Side-chain changes in an antibody Fv designed against a Thioalkalivibrio cupin

The target, a cupin from Thioalkalivibrio: MRVITQNEHEFHPMGSDSDLEVCMVREAENGGISGFIRIRKGATLPRHRHIDAEETYMIKGRMDLGDGRIAQAGDYLVMDPDEVHEMVAMEDSLFFVTAHKGVEWL

The starting Fv, with VH and VL each numbered sequentially: VH: EVQLQESGPGLVKPSQSLSLTCTVTGYSMTSPYYSNWLRQLPGNKLEWMGYIFFGLLIAYNPSLKRRISITRDTSKNQFFLQLNSVTTEDTATYYCARGWGKDKLAMDYWGQGTSVTVSS VL: DIQMTQTTSSLSASLGDRVTISCRASQDIKKKLNWYQQKPDGTVKLLIYYASNLQSGVPSRFSGSGSGTDYSLTISNLDQDDIATYFCQQINSFFWTFGGGTKLEIK

The two are predicted to dock like this:
Amino acid sequence: MRVITQNEHEFHPMGSDSDLEVCMVREAENGGISGFIRIRKGATLPRHRHIDAEETYMIKGRMDLGDGRIAQAGDYLVMDPDEVHEMVAMEDSLFFVTAHKGVEWL
Amino acid sequence: EVQLQESGPGLVKPSQSLSLTCTVTGYSMTSPYYSNWLRQLPGNKLEWMGYIFFGLLIAYNPSLKRRISITRDTSKNQFFLQLNSVTTEDTATYYCARGWGKDKLAMDYWGQGTSVTVSS
Amino acid sequence: DIQMTQTTSSLSASLGDRVTISCRASQDIKKKLNWYQQKPDGTVKLLIYYASNLQSGVPSRFSGSGSGTDYSLTISNLDQDDIATYFCQQINSFFWTFGGGTKLEIK
Repeated sequence: MRVITQNEHEFHPMGSDSDLEVCMVREAENGGISGFIRIRKGATLPRHRHIDAEETYMIKGRMDLGDGRIAQAGDYLVMDPDEVHEMVAMEDSLFFVTAHKGVEWL
Repeated sequence: EVQLQESGPGLVKPSQSLSLTCTVTGYSMTSPYYSNWLRQLPGNKLEWMGYIFFGLLIAYNPSLKRRISITRDTSKNQFFLQLNSVTTEDTATYYCARGWGKDKLAMDYWGQGTSVTVSS
Repeated sequence: DIQMTQTTSSLSASLGDRVTISCRASQDIKKKLNWYQQKPDGTVKLLIYYASNLQSGVPSRFSGSGSGTDYSLTISNLDQDDIATYFCQQINSFFWTFGGGTKLEIK
């Protein structure tokens, strides 16, 4: 059993701005990644393609999913392989993601 | 200390695939660095080709889309470039470079470069 | 995509001079610009990050400035070791682009 405590979380910008950050907590040798995404109100998670299925759990905030739906704290999302979207933070948001493979910026 | 080294064939025939390896020493690829490929074309034209960040993010130069693949093997501290369907226009010096994203997004360490010629 | 333009492709100056190399972006890049030095042997070194921050180990006679679409690299007290080609790079988007380079020669 491995434990990574909240105080050990290290967030890194996903690009040149601090408005969109990632804290990676797992990368398995055979693939598979897990991490936390933190995004400030008004910032966009830019258009991207999911290389494999991704599970997302909303911890805090509200995200406009780009299709008229809004995800908020407590919601669970699944993205299919090859799905393309962008999302906008309606509030400062935090969510957990886990997938076999990551995403490609478009 | 921190060192990146390109390796691979210096001569590739048109329509084949170009495959290069970057071997990294002095840091672990499990660290949150961007692993970049770049090339310098004739006329000193420096072109960013793409990166892989952690196992999470891939970005490719749109001019190379559908021909380029960047992968990594963290157990060997290596990352790889594959460029498919090459032409003589892909003749260049190829570099691998580390990008740091914590408090500056910049390529602070570069390999020495490897010359690749695409010719019959 | 964001295009980066270095209109001066070649520059000739004397030892001890102060030179300024310009770089223009096709849109506001919010100071998200780096400068690199490529020596004649092909070796590449980071000089300046985020428009004006000096990379560790780089002489203080190098400085960067600018905002919006217009940026510059200044080299004071020009030294023989400064013979190189200088490239700007934008990092505002996820698709990074370089300027065409400015080759500096000492006459």

All structures and binding effects described here were inferred by computation, and none was observed experimentally.

1. Compared with the starting template, the design carrying VL F94->W/F95->L showed a large loss of predicted affinity. In CDR-L3, F94 had rested against target G15, P46 and W105, and F95 against target W105 and L106. The bulkier W94 reached only L106, L95 found no lasting partner, and VL K32 lost touch with target S16. Giving up the loop's nonpolar contact with W105 was a plausible cost, although the two changes could not be separated.

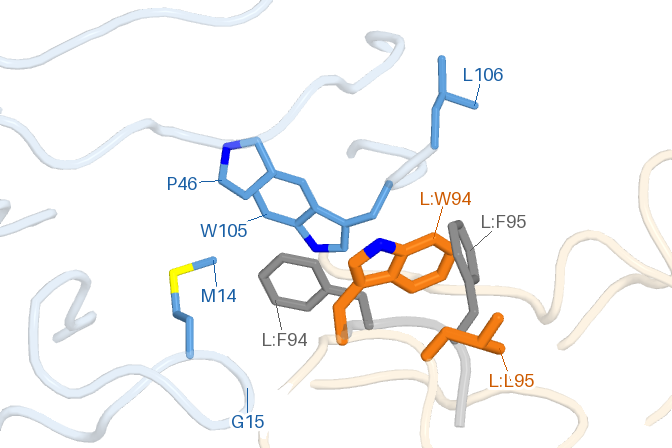
VL F94->W/F95->L near target G15, P46, W105 and L106, with old side chains gray, new ones orange and target residues blue. Throughout, dashed lines are the polar contacts of just the one model drawn; only those that persist from model to model count as bonds in the text.

2. In the VH I58->K/VL F95->W design, the predicted hold on the target was far weaker. I58, in CDR-H2, had formed main-chain hydrogen bonds with target V103 and W105, as one strand does with another, while its side chain lay against target E104. No reliable complex was modelled after the changes. Lysine favors strand geometry less than isoleucine does, and tryptophan may have crowded the site of F95, but either change could have been responsible.

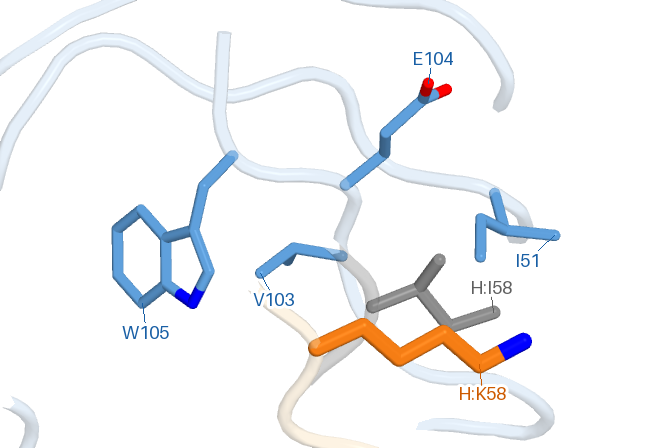
VH I58->K beside target I51, V103, E104 and W105.

3. VH Y34->T was likely a major setback for binding. This CDR-H1 tyrosine had hydrogen-bonded to the backbone of target G15, whereas threonine made no steady contact. The hydrogen bond from VH G55 to target E27 also disappeared, as did the contacts of VH Y60 with target E104 and VH L105 with target G15. Such scattered losses suggested that the large ring had helped to seat the whole Fv.

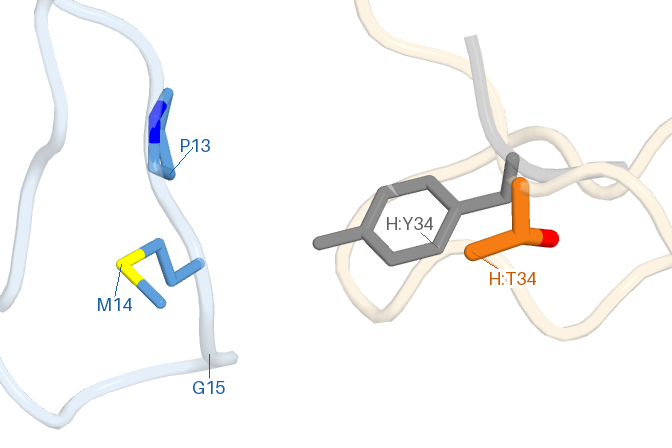
VH Y34->T next to target P13, M14 and G15.

4. When VH D103->L/VL K32->H was introduced, the computed verdict for binding was improvement. In CDR-L1, histidine kept the contact with target S16 and replaced the lysine's salt bridge to target D17 with a hydrogen bond. VH L56 also gained contact with target M14. Position 103, in CDR-H3, had no steady target contact as either residue, so any effect there was presumably indirect. Neither change could be credited alone, and both entered the template.

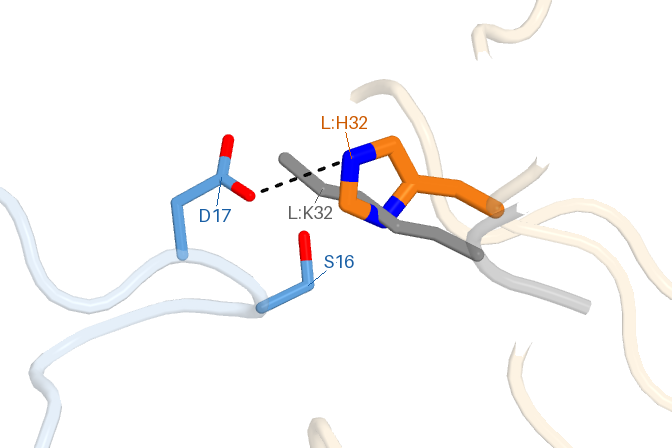
VL K32->H with target S16 and D17.

5. The bottom line on VH F54->N was that predicted binding was essentially unaffected. The CDR-H2 phenylalanine had leaned on target M24. Asparagine kept that contact and also met target E27, to which its amide could donate a hydrogen bond. Elsewhere, VH F53 gained contact with M24, while VH Y34 lost its bond to target G15. The gains and losses apparently balanced, and the template retained F54.

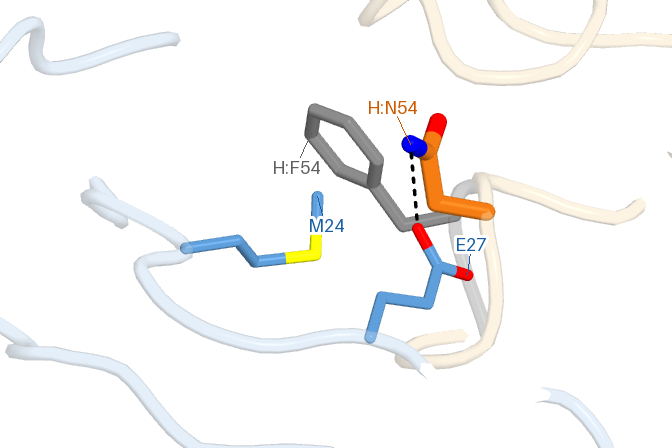
VH F54->N beside target M24 and E27.

6. Relative to the template, VH I58->P made the modelled interaction much weaker. The isoleucine's backbone had paired with target V103 and W105, but the proline design yielded no dependable placement on the target. Proline has no amide hydrogen to donate and restricts the main chain, so it probably broke the strand pairing. Both replacements of I58 had now removed a β-branched residue well suited to an extended conformation.

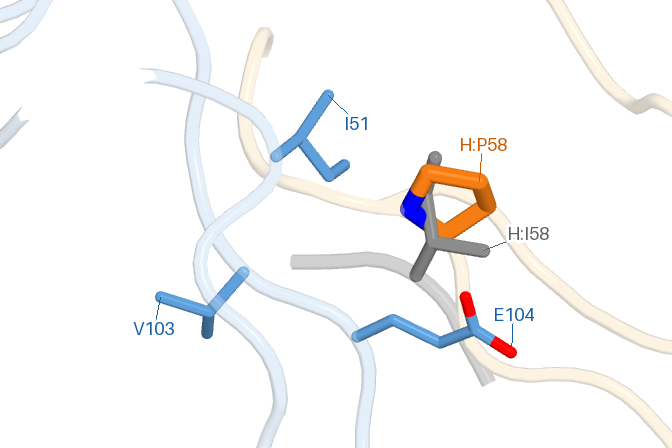
VH I58->P, laid onto the template's pose, with target I51, V103 and E104.

7. Against the template, the design carrying VH L57->Q/VL F94->Y showed a steep fall in predicted affinity. L57, in CDR-H2, had lain against target M14 and W105, and F94 against target P46 and W105. The new complex could not be modelled with confidence. Both changes brought polar groups to the nonpolar surroundings of W105, where shedding water might have gone unrewarded, but their separate effects were unknown.

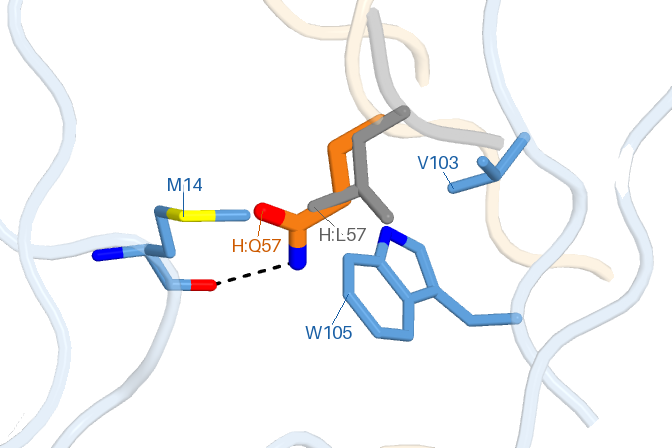
VH L57->Q among target M14, V103 and W105.

8. In the VH Y34->F design, the predicted grip on the target was stronger. In the template, the tyrosine had hydrogen-bonded to the backbone of target P13 and G15. Phenylalanine gave up those bonds and settled against target M14, which gained VH F53 as a neighbor and lost VH L57. Taken with the threonine result, this suggested that the ring mattered more than the hydroxyl, in keeping with the favorable contact that aromatic rings make with methionine. F34 joined the template.

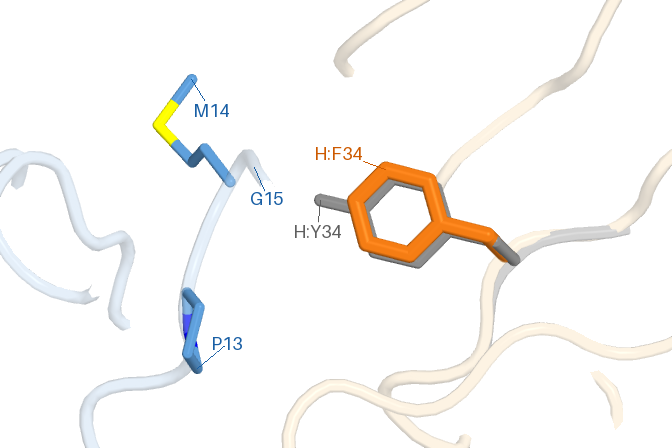
VH Y34->F alongside target P13, M14 and G15.

9. VH P32->L/F34->G was likely a severe setback for binding. In CDR-H1, P32 had touched target H12 and F34 target M14, and without them no trustworthy binding arrangement emerged. Glycine removed the ring altogether, and both changes would be expected to make the loop more flexible. The result was consistent with a need for the ring at 34, but left the importance of the proline unresolved.

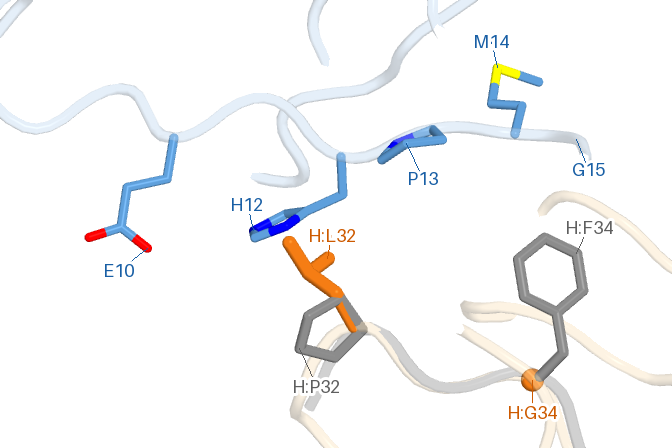
VH P32->L/F34->G, superimposed on the template's pose, near target H12, P13, M14 and G15.

10. With VH L105->S, the computed verdict for binding was marked impairment. The CDR-H3 leucine had covered target G15, and serine instead hydrogen-bonded to that residue's backbone. A main-chain bond between VH G55 and target G102 was also lost. The new bond apparently did not make up for the leucine's nonpolar fit, perhaps because water could satisfy a small hydroxyl just as well.

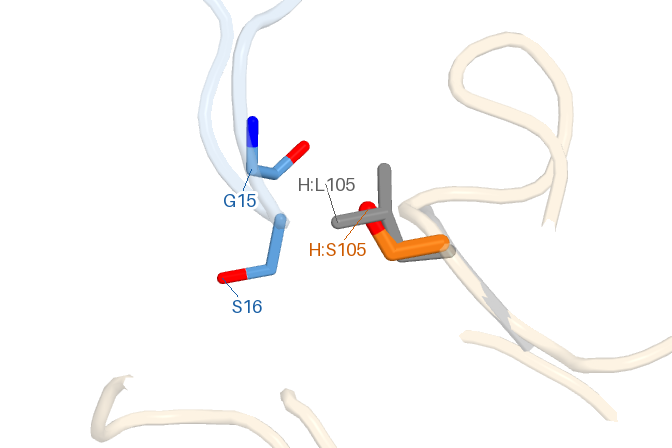
VH L105->S facing target G15 and S16.

11. For VH F53->E/VL I91->V, the bottom line was much poorer predicted binding. F53, in CDR-H2, had spanned target M14 and V22, whereas glutamate only grazed target P13 and M14. In CDR-L3, valine preserved the backbone hydrogen bond to target S16 but not the isoleucine's close fit against it. VH L57 regained M14, but VH F34 lost it, and VH G55 lost its bonds to target E27 and G102. A charge beside the hydrophobic patch seemed the likelier cause, though it was not tested alone.

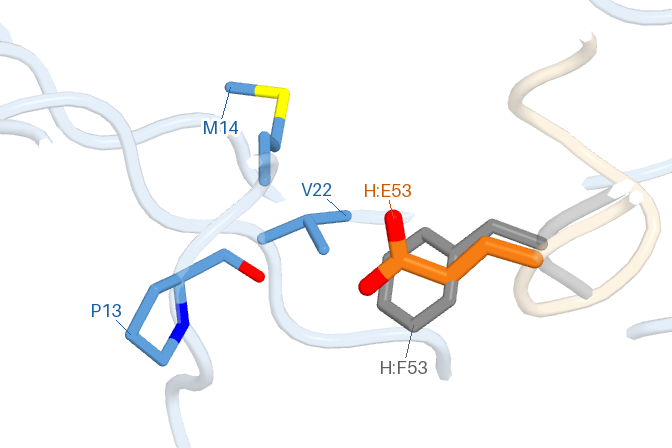
VH F53->E near target P13, M14 and V22.

12. Relative to the template, VH G55->S/VL F94->T left the modelled interaction about as strong as before. In CDR-H2, serine kept the glycine's backbone bonds to target E27 and G102, and its side chain both touched and hydrogen-bonded to E27. Threonine still reached target P46 and W105, suggesting that VL position 94 did not require a ring. The added polar contact brought no net gain in this pairing, and neither change was kept.

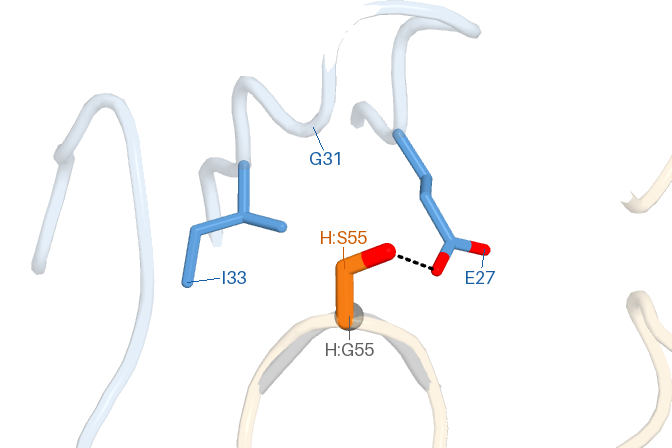
VH G55->S with target E27, G31 and I33.

13. In comparison to the template, the design carrying VH F53->Y/VL F94->I showed no clear change in predicted affinity. Tyrosine stayed against target M14 and hydrogen-bonded to the backbone of target P13, but no longer reached target V22. Isoleucine took over the phenylalanine's contacts with target P46 and W105, while VH G55 lost its bond to target G102. Both sites appeared to tolerate these replacements, and the template stood.

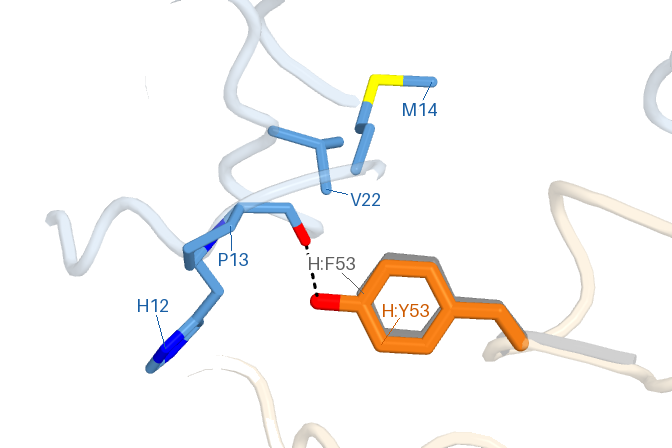
VH F53->Y amid target H12, P13, M14 and V22.

14. With VH F53->Y alone, the predicted hold on the target was about the same. The tyrosine again bonded to the backbone of target P13, now resting on that residue rather than on target M14 and V22, and VL I91 lost its hydrogen bond to target S16. Polar contact seemed to have been traded evenly for nonpolar contact, so F53 remained. By comparison with design 13, VL F94->I appeared roughly neutral alongside this tyrosine.

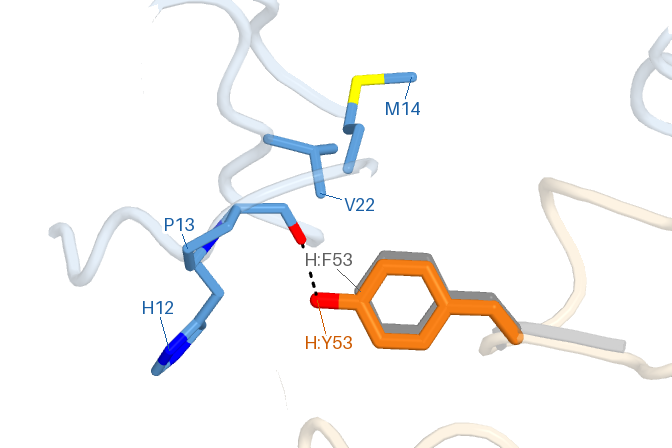
VH F53->Y as a single change, with target H12, P13, M14 and V22.

15. VH G55->A/VL F94->I was likely an improvement in binding. Alanine kept the backbone hydrogen bond to target E27 and added close contact with that residue, although the bond to target G102 was lost. I94 again lay against target P46 and W105. Since the isoleucine had seemed neutral before, the alanine may have contributed by filling a small gap or stiffening CDR-H2, but it was not tested alone. Both changes passed into the template.

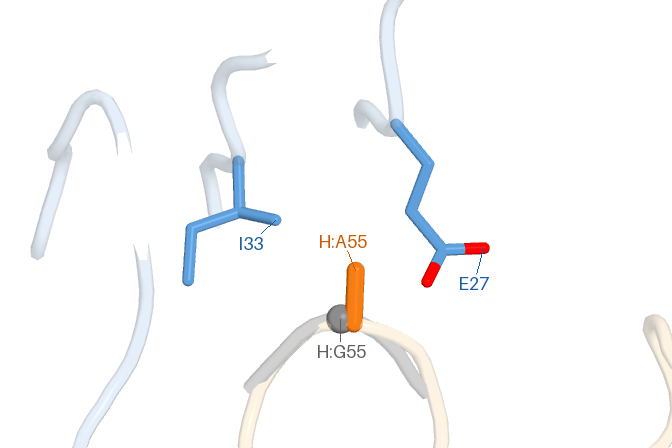
VH G55->A beside target E27 and I33.

16. When VH F34->L/L105->Y was introduced, the computed verdict for binding was substantial impairment. L34 failed to maintain the ring's contact with target M14. Y105 touched target P13 and G15 and bonded to the P13 backbone, but gave up the leucine's contact with target S16. VH F54 also lost target V22 and E27, and VH L56 lost target I33. Although the changes were not separated, the result suggested that shape mattered here as well as hydrophobicity.

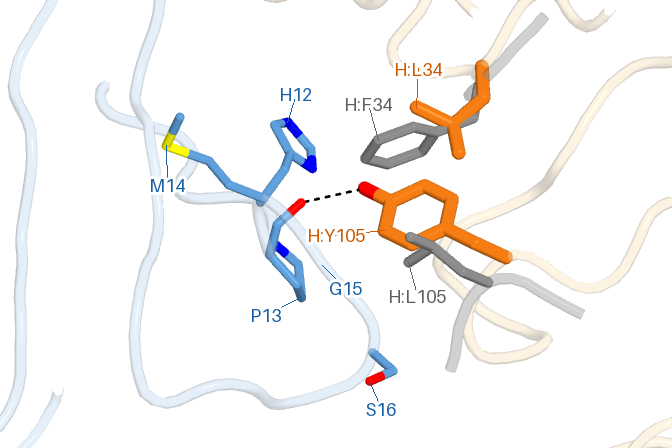
VH F34->L/L105->Y along target H12, P13, M14, G15 and S16.

17. The bottom line on VH F34->K/F54->Y was far poorer predicted binding. Lysine merely brushed target P13 and M14, where the ring had sat against M14. Y54 kept target M24 and E27 but lost target V22. VH F53 and L56 also let go of M14, and VH Y51 lost a hydrogen bond to target W105. Because position 54 had tolerated asparagine, the lysine was the more probable culprit, though the tyrosine was not cleared.

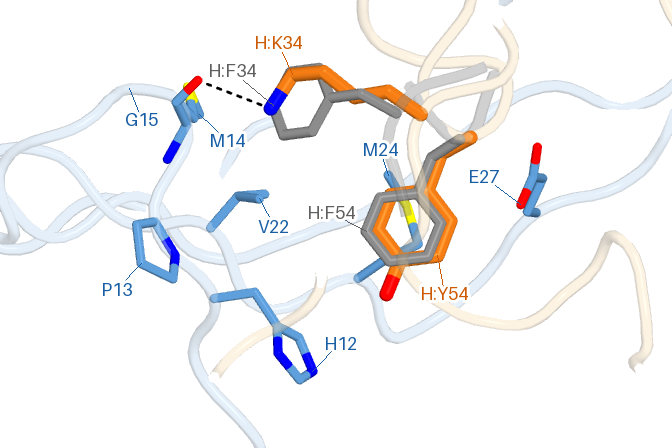
VH F34->K/F54->Y near target P13, M14, V22, M24 and E27.

The best design overall was design 15, which carried VH Y34->F/G55->A/D103->L and VL K32->H/F94->I. Its interface was modelled with confidence, and it was predicted to bind far better than the starting Fv.

Its sequence: VH: EVQLQESGPGLVKPSQSLSLTCTVTGYSMTSPYFSNWLRQLPGNKLEWMGYIFFALLIAYNPSLKRRISITRDTSKNQFFLQLNSVTTEDTATYYCARGWGKLKLAMDYWGQGTSVTVSS VL: DIQMTQTTSSLSASLGDRVTISCRASQDIKKHLNWYQQKPDGTVKLLIYYASNLQSGVPSRFSGSGSGTDYSLTISNLDQDDIATYFCQQINSIFWTFGGGTKLEIK

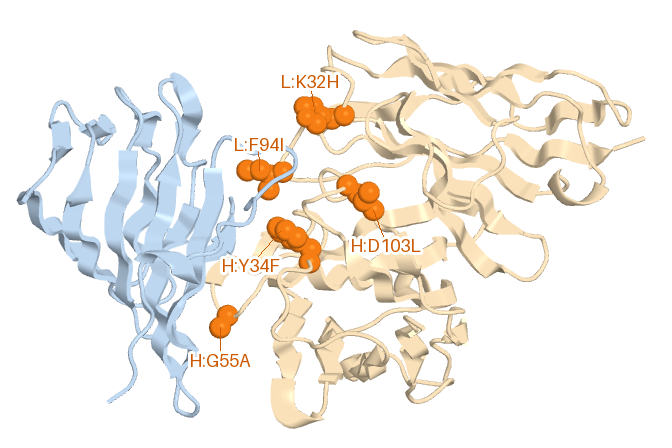
The whole final complex, with the target pale blue, the Fv pale orange and the side chains that differ from the start as orange spheres.

For this target, the predictions favored a CDR-H2 backbone paired with target V103 and W105 through VH L56 and I58, together with nonpolar cover for target M14, V22, M24 and W105. VH F34, F53, F54, L56 and L57 supplied much of that cover. Phenylalanine was preferred at VH 34, either phenylalanine or tyrosine served at VH 53, and leucine at VH 105 suited target G15 and S16. Isoleucine at VL 94 sufficed for target P46 and W105, with VL F95 against target L106. The acidic target residues were met by VH R72 and the small VH A55 at E27, and by VL H32 at D17.

The predictions most clearly disfavored proline at VH 58, threonine at VH 34 and serine at VH 105. On the weaker evidence of paired changes, they also disfavored other nonaromatic residues at VH 34, charged or polar side chains at VH 53 and 57 in place of a ring or leucine, and larger rings at VL 94 and 95. New side-chain hydrogen bonds generally brought no predicted gain when they came at the expense of nonpolar fit.